Mutations in a nanobody designed against the FDX-ACB domain of phenylalanine-tRNA ligase

The starting design is a 119-residue nanobody that lies across a helix and the neighbouring strand of its target, the FDX-ACB domain of the phenylalanine-tRNA ligase beta subunit from Pseudoalteromonas translucida. All structures and binding effects are computed rather than measured, and may be mistaken.

Target sequence: SKFPSNRRDIAILVQESVNIGDILTAIEKVGGNQLVDLNLFDVYKGKGIEPNYKSLAIALTLQSVDRTLEEKDINLVVDNVVATLAEQFNASLR

Starting nanobody: EVQLLESGGGEVQPGGSLRLSCAASGFTLSDYLMSWYRQAPGKQREWVSHIITDGDTYYAESVKGRFTISRDNAKNTLYLQMSSLRAEDTAVYYCARANYSLGGWLDVWGQGTLVTVKP

Numbering is sequential along each chain, not by an antibody scheme. Nanobody Leu33 (CDR1), Ile52 and Thr53 (CDR2) and Tyr100 (CDR3) surround Asp79 on the target helix. Further along CDR3, Gly104 and Leu106 form backbone hydrogen bonds with target Asp9 and Arg94, respectively. The framework contributes too, with Tyr37 against target Ser92 and Trp47 against target Ala86 and Glu87. All mutations are in the nanobody, and each trial is made on and compared with the running best, initially this design.

Trial 1, Thr53Pro/Tyr58Trp/Gly104Asn, ranks far worse. Thr53 hydrogen-bonds to target Asp79 through both backbone and side chain, Tyr58 rests on target Ala83, and Gly104 pairs with the strand. The variant cannot be placed reliably, so its contacts are unknown. Proline has no backbone NH to donate and may disrupt the hold on Asp79, although either other mutation could contribute.

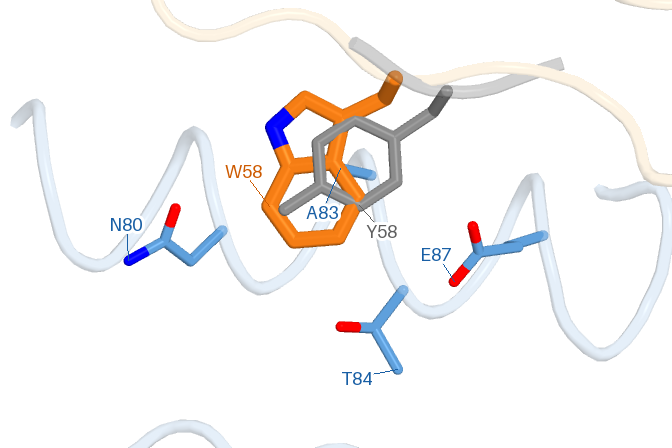
Tyr58Trp beside target Asn80, Ala83, Thr84 and Glu87, with the old side chain gray, the new one orange and target residues blue. Each close-up shows one of several predicted models, with close polar atoms joined by dashes; the text counts only contacts that most of the models share.

In trial 2, Ile52Thr/Thr53Ser is predicted to be strongly deleterious. Both original residues contact target Asp79, and no dependable binding mode emerges for their replacements. Each mutation removes nonpolar carbon, which suggests that this part of CDR2 needs enough bulk to cover the helix.

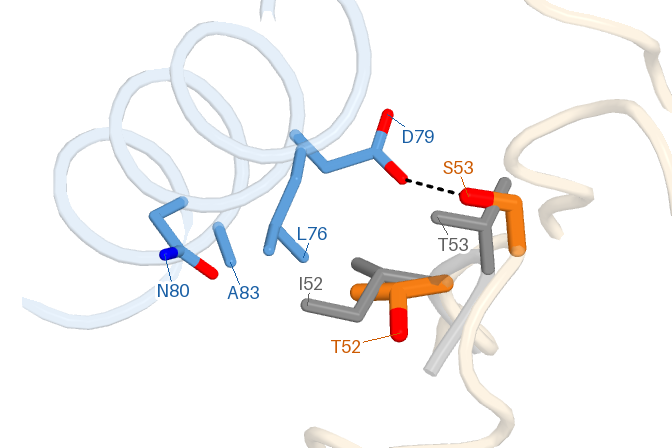
Ile52Thr/Thr53Ser near target Leu76, Asp79, Asn80 and Ala83.

Trial 3 combines Thr53Ala/Tyr58Glu/Leu106Ile and ranks far worse. With the new arrangement uncertain, several explanations remain open. Alanine shortens the side chain facing target Asp79, glutamate brings a like charge near target Glu87, and isoleucine changes the shape presented to target Leu93.

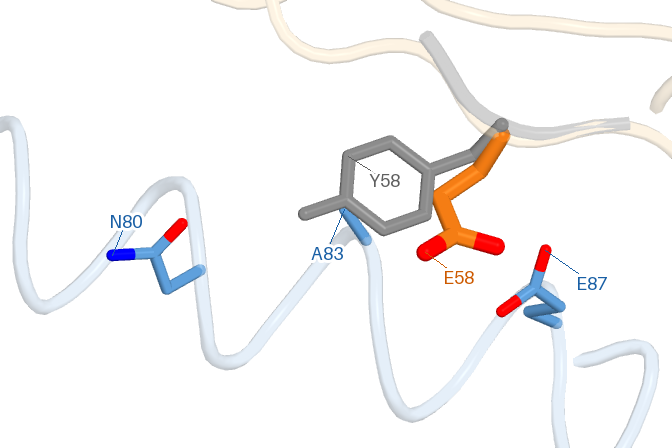
Tyr58Glu overlaid on the earlier pose, with target Asn80, Ala83 and Glu87.

Trial 4, Tyr58Arg/Tyr100Phe, ranks worse. Arg58 keeps the contact with target Ala83 and adds a hydrogen bond to Thr84 and a salt bridge to Glu87. Phe100 stays against target Val78 and Val82 and reaches Leu93, but loses Asn75 and Asp79, including the hydrogen bond to the latter. The backbone bonds from Thr53 to target Asp79 and from Leu106 to target Arg94 also disappear. The tyrosine hydroxyl may help seat the interface, with its loss outweighing the arginine's gains, but neither mutation is tested alone.

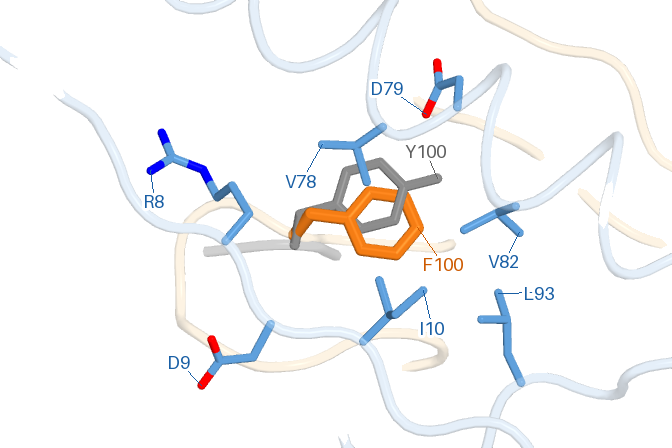
Tyr100Phe among target Arg8, Val78, Asp79, Val82 and Leu93.

Ile52Ala/Leu106Lys, in trial 5, is predicted to be strongly deleterious. The original side chains lie against target Asp79 and Leu93, respectively. The modelled complex is unreliable, but alanine plausibly leaves a gap at the helix, while lysine puts a charge where two leucines met.

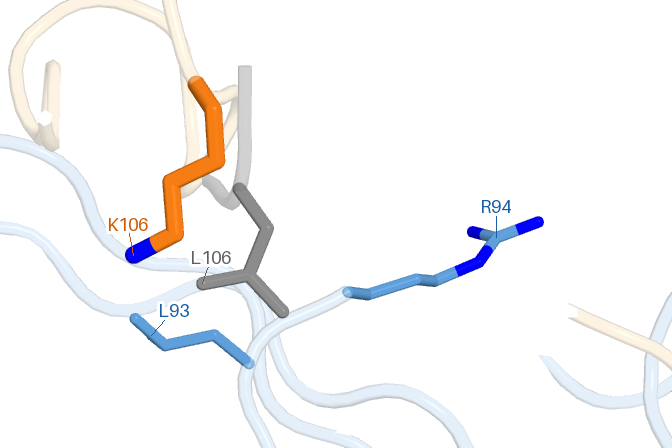
Leu106Lys beside target Leu93 and Arg94.

Trial 6 introduces Leu33Asn/Ile52His/Gly104Leu and ranks far worse, with no clear placement on the target. Two aliphatic residues at target Asp79 become polar, and one of them, Leu33, also covers hydrophobic target Val82. Leucine in place of Gly104 could additionally hinder the close approach to the strand.

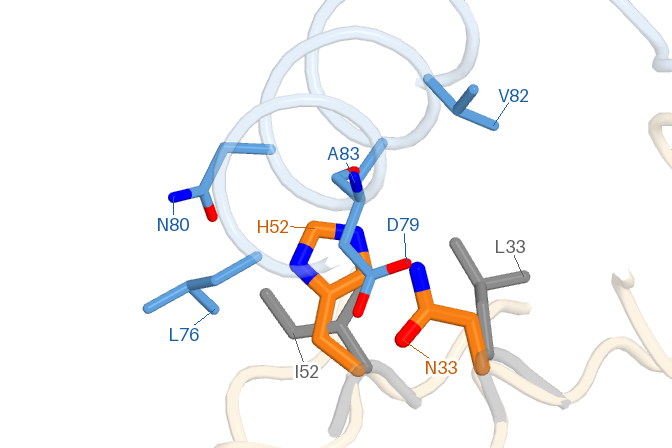
Ile52His and Leu33Asn overlaid on the earlier pose, with target Leu76, Asp79, Asn80, Val82 and Ala83.

Trial 7 introduces Ile52Leu/Tyr58His/Ser101His and ranks better. Leu52 retains target Asp79 and extends to Asn80. His58 retains target Ala83 and hydrogen-bonds to Glu87, while framework Lys64 loses its salt bridge to that glutamate. Ser101 only grazes target Glu71, and His101 has no consistent partner here. Elsewhere, Gly103 gains a backbone hydrogen bond with target Ala11. A reshaped aliphatic side chain and a compact ring able to bond to the acid may fit the helix better, although the credit cannot be divided. All three mutations are carried forward in the new running best.

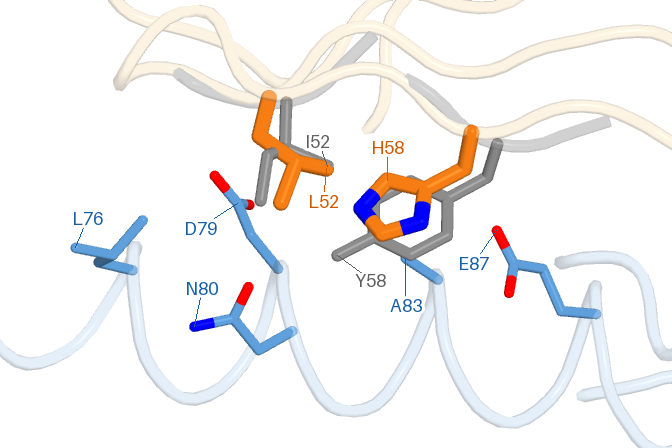
Ile52Leu and Tyr58His along target Leu76, Asp79, Asn80, Ala83 and Glu87.

In trial 8, Leu33Asp/Tyr59Asn/Gly103His ranks far worse. Its contacts cannot be assigned, but aspartate would replace a nonpolar contact with a negative charge beside target Asp79. Histidine may also disturb the pairing of Gly103 with target Ala11. Tyr59 only brushes target Glu87 and has little direct contact to lose.

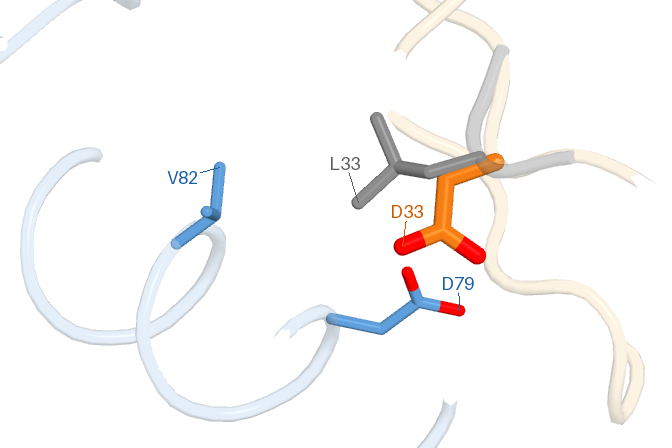
Leu33Asp superposed on the earlier pose, with target Asp79 and Val82.

Trial 9, Leu52His/Tyr100Thr, is predicted to be strongly deleterious. In the running best, Tyr100 spans target Arg8, Asn75, Val78, Asp79 and Val82 and hydrogen-bonds to Asp79. Threonine is probably too short to do the same, and histidine puts a polar ring in place of aliphatic Leu52. No trustworthy complex is available to separate these effects.

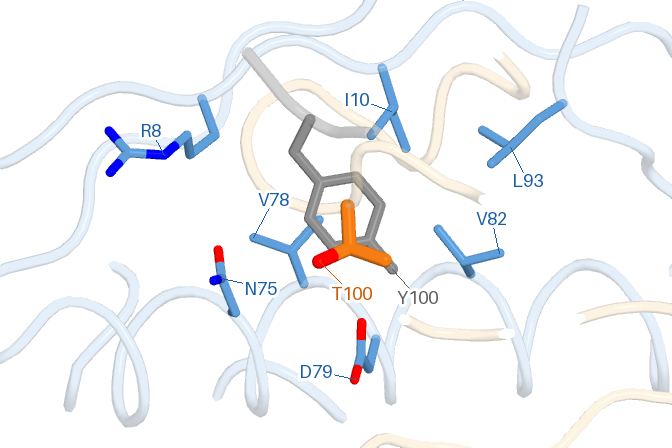
Tyr100Thr overlaid on the earlier pose, with target Arg8, Asn75, Val78, Asp79 and Val82.

The Leu33His/Leu52His pair of trial 10 ranks far worse. The two leucines flank target Asp79, reaching Val82 and Asn80, respectively. Histidine might seem a natural partner for an aspartate, but the variant has no well-defined position, and nonpolar fit appears to matter more at these sites.

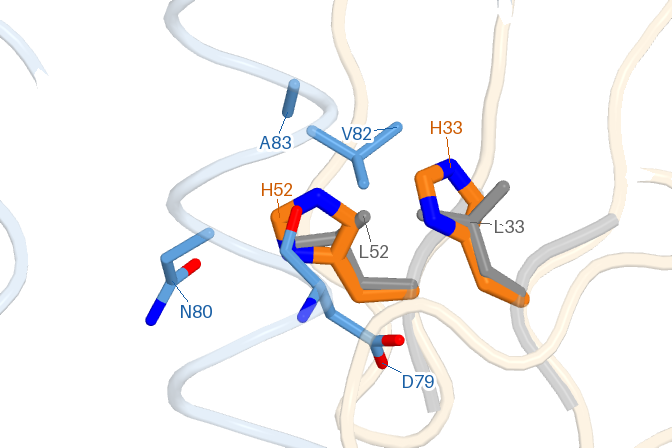
Leu33His/Leu52His superposed on the earlier pose, with target Asp79, Asn80, Val82 and Ala83.

Trial 11 tests His50Trp/Ala98Ile/Leu106Ile, which is predicted to be strongly deleterious. His50 sits against target Val82 and Ala83, while Ala98 lightly meets target Leu93 and Leu106 lies against it. The new contacts are unresolved, but larger side chains at positions 50 and 98 may crowd the interface or the nanobody's own loops.

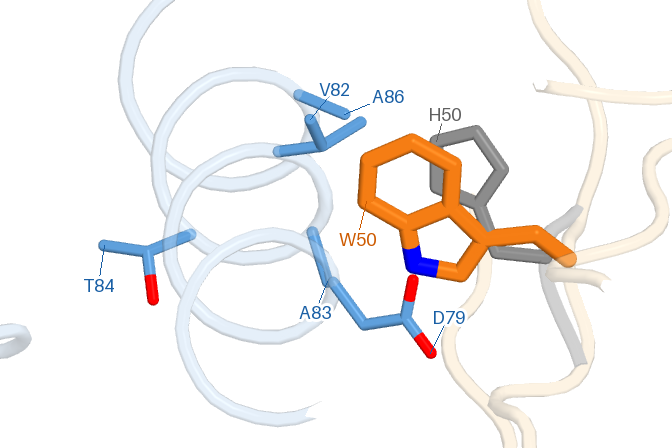
His50Trp overlaid on the earlier pose, with target Asp79, Val82, Ala83 and Ala86.

In trial 12, Leu33Phe/His50Trp ranks far worse. Both original side chains meet target Val82, and their replacements yield no convincing complex. Two larger rings at this spot may hold the helix away despite their hydrophobic character.

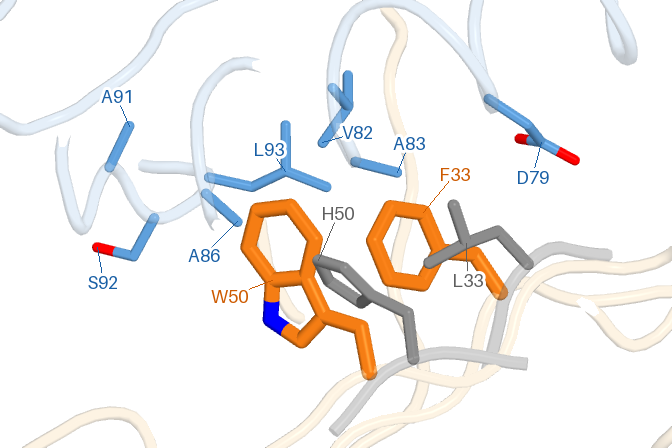
Leu33Phe/His50Trp near target Asp79, Val82, Ala83, Ala86 and Leu93.

Trial 13, Leu52Gly/Gly103Asn, is predicted to be strongly deleterious, and its binding geometry is uncertain. Glycine removes the side chain that covers target Asp79 and Asn80 and may loosen CDR2. Asparagine could alter the backbone shape that lets position 103 pair with target Ala11.

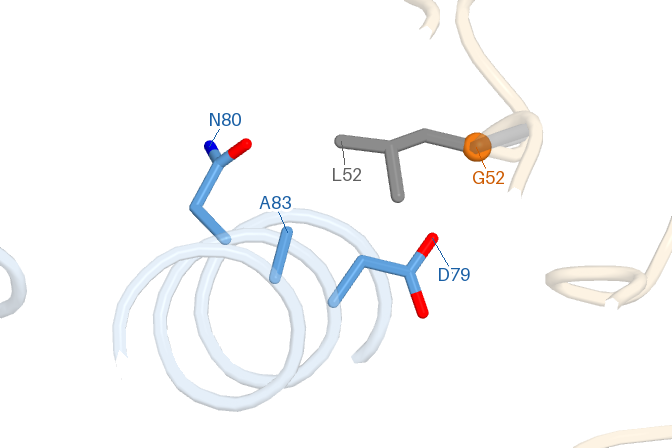
Leu52Gly superposed on the earlier pose, with target Asp79, Asn80 and Ala83.

With Thr53Ser/His58Tyr/Trp105Leu, trial 14 ranks far worse. Thr53 and His58 hydrogen-bond to target Asp79 and Glu87, respectively, and Trp105 leans on target Arg94. The variant's contacts are undetermined. Tyr58 is compatible with the starting pose, so the smaller residues at 53 and 105 are plausible causes, although giving up the histidine's bond may add to the cost.

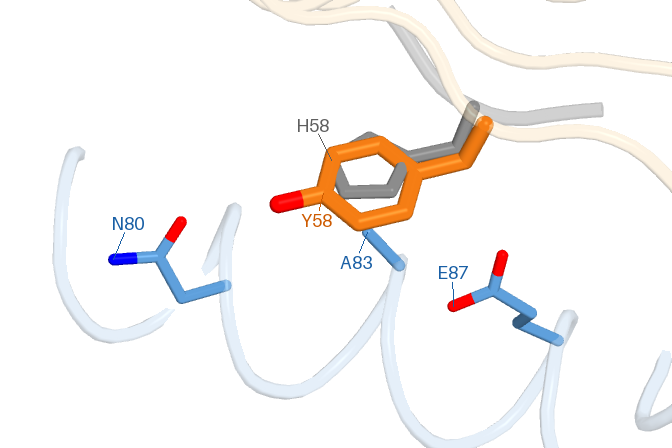
His58Tyr beside target Asn80, Ala83 and Glu87.

Trial 15, Leu33Tyr/Tyr59Val, ranks far worse and gives no reliable orientation. Tyrosine may be too large for the space Leu33 occupies against target Asp79 and Val82. Tyr59 has only marginal contact with the target, though replacing it could affect the nanobody's own structure.

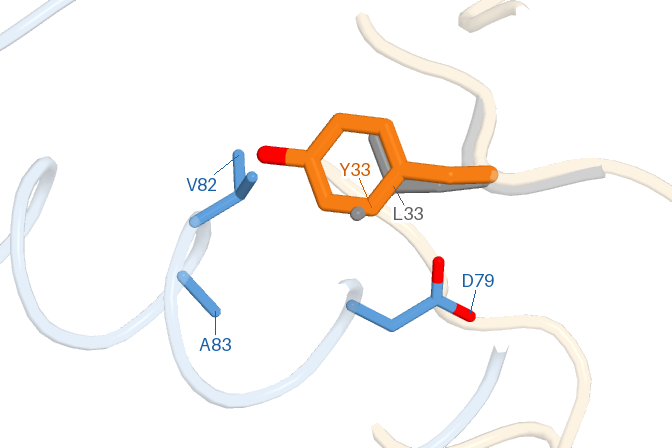
Leu33Tyr overlaid on the earlier pose, with target Asp79, Val82 and Ala83.

In trial 16, Thr53Lys/Gly104Phe/Leu106Phe is predicted to be strongly deleterious. In the running best, Gly104 pairs with the backbone of target Asp9 and Ala11, and Leu106 with that of target Arg94. The new interface cannot be read with confidence, but bulky rings may obstruct these pairings. Any attraction between lysine and target Asp79 is insufficient to rescue the combination.

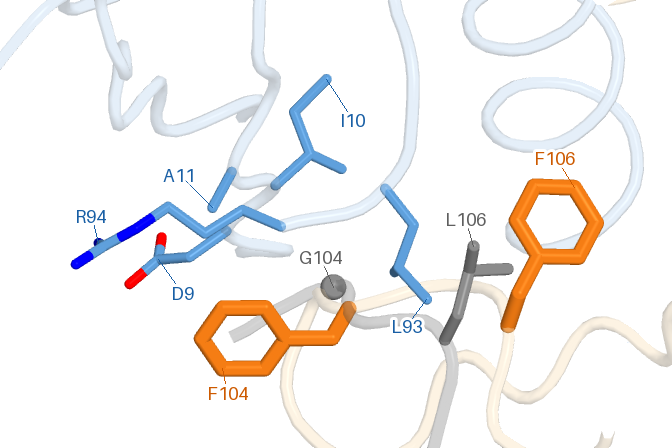
Gly104Phe and Leu106Phe near target Asp9, Ile10, Ala11, Leu93 and Arg94.

Trial 17 combines His58Asn/Ala98Met/Gly103Ala and ranks far worse. Asparagine may fall short of target Glu87, methionine adds bulk near target Leu93, and even a methyl group at position 103 could disfavor the backbone pairing with target Ala11. Without a dependable structure, these remain possibilities.

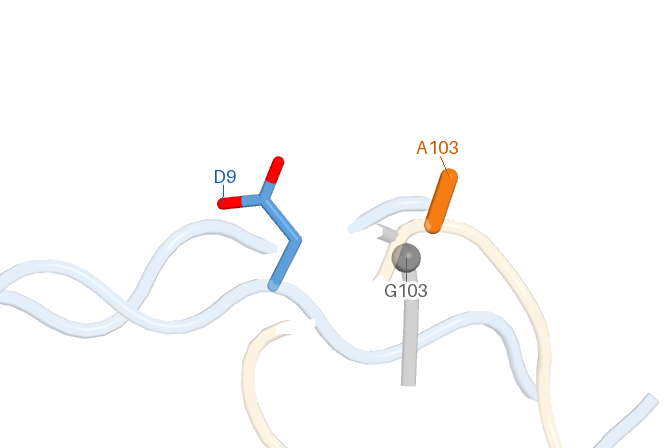
Gly103Ala superposed on the earlier pose, with target Asp9.

Trial 18 combines Thr53Ile/Trp105Ile and is predicted to be beneficial. Ile53 gives up the side-chain hydrogen bond to target Asp79, keeps the backbone one, and lies against both Asn75 and Asp79. Ile105 contacts target Arg94, as the tryptophan does. Leu52 shifts from target Asn80 to Ala83, His50 loses target Ala83, and Asp54 loses target Leu76. The threonine hydroxyl thus appears dispensable. Isoleucine preserves beta branching and adds nonpolar surface, which may suit the helix, although the gain could also come from position 105. Both mutations enter the running best.

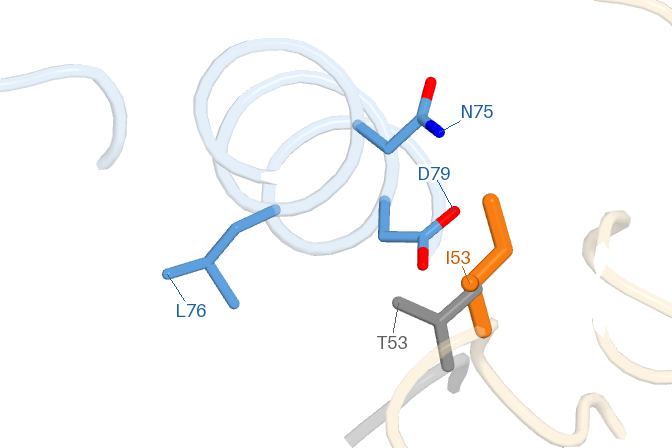
Thr53Ile beside target Asn75, Leu76 and Asp79.

Trial 19, Leu52Glu/Ile53Arg, ranks far worse. Two aliphatic side chains that together cover target Asn75, Asp79 and Ala83 become charged, and the nanobody no longer has a well-supported position. Glutamate is likely to be repelled by Asp79, while long, flexible arginine may not reproduce isoleucine's compact fit.

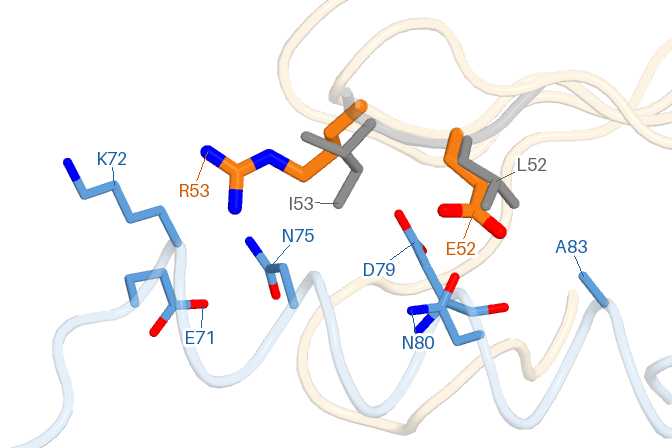
Leu52Glu/Ile53Arg overlaid on the earlier pose, with target Glu71, Asn75, Asp79, Asn80 and Ala83.

The overall best is the trial 18 design, which carries Ile52Leu/Thr53Ile/Tyr58His/Ser101His/Trp105Ile. It ranks far better than the start and has a confidently modelled interface, in which His101 also hydrogen-bonds to target Glu71.

Final nanobody: EVQLLESGGGEVQPGGSLRLSCAASGFTLSDYLMSWYRQAPGKQREWVSHILIDGDTHYAESVKGRFTISRDNAKNTLYLQMSSLRAEDTAVYYCARANYHLGGILDVWGQGTLVTVKP

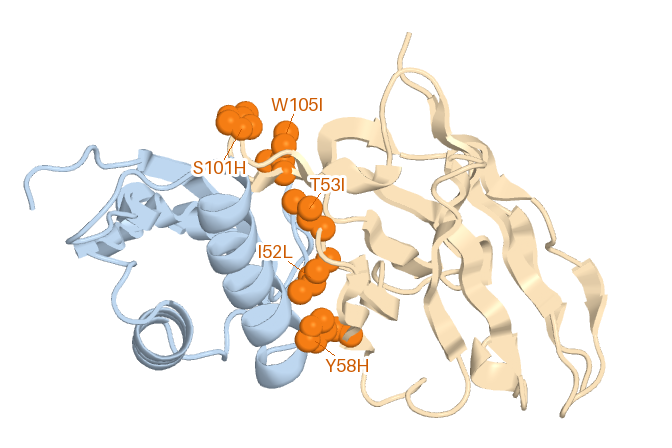
The whole final complex, with the target pale blue, the nanobody pale orange and side chains that differ from the start as orange spheres.

The predictions favor a binder that covers the target helix around Asp79 and Val82 with medium-sized aliphatic side chains: leucine at 33, leucine or isoleucine at 52, and isoleucine at 53. A few hydrogen bonds accompany this cover, from Tyr100 and the backbone of residue 53 to target Asp79, and from His58 to target Glu87. In CDR3, the favored designs keep glycines at 103 and 104 for pairing with the target strand, and Leu106 against target Leu93 and Arg94, while position 105 accommodates isoleucine as well as tryptophan. Framework Tyr37, Gln44, Arg45 and Trp47 complete the modelled interface, but their alternatives are untested.

The predictions disfavor combinations with polar or charged residues at 33 or 52, shortened side chains at 52, 53 or 100, proline or a positive charge at 53, large rings at 33 or 50, replacement of either glycine or Leu106, or loss of the Tyr100 hydroxyl. Because every trial changes several residues, these preferences are inferred from combinations rather than established one position at a time.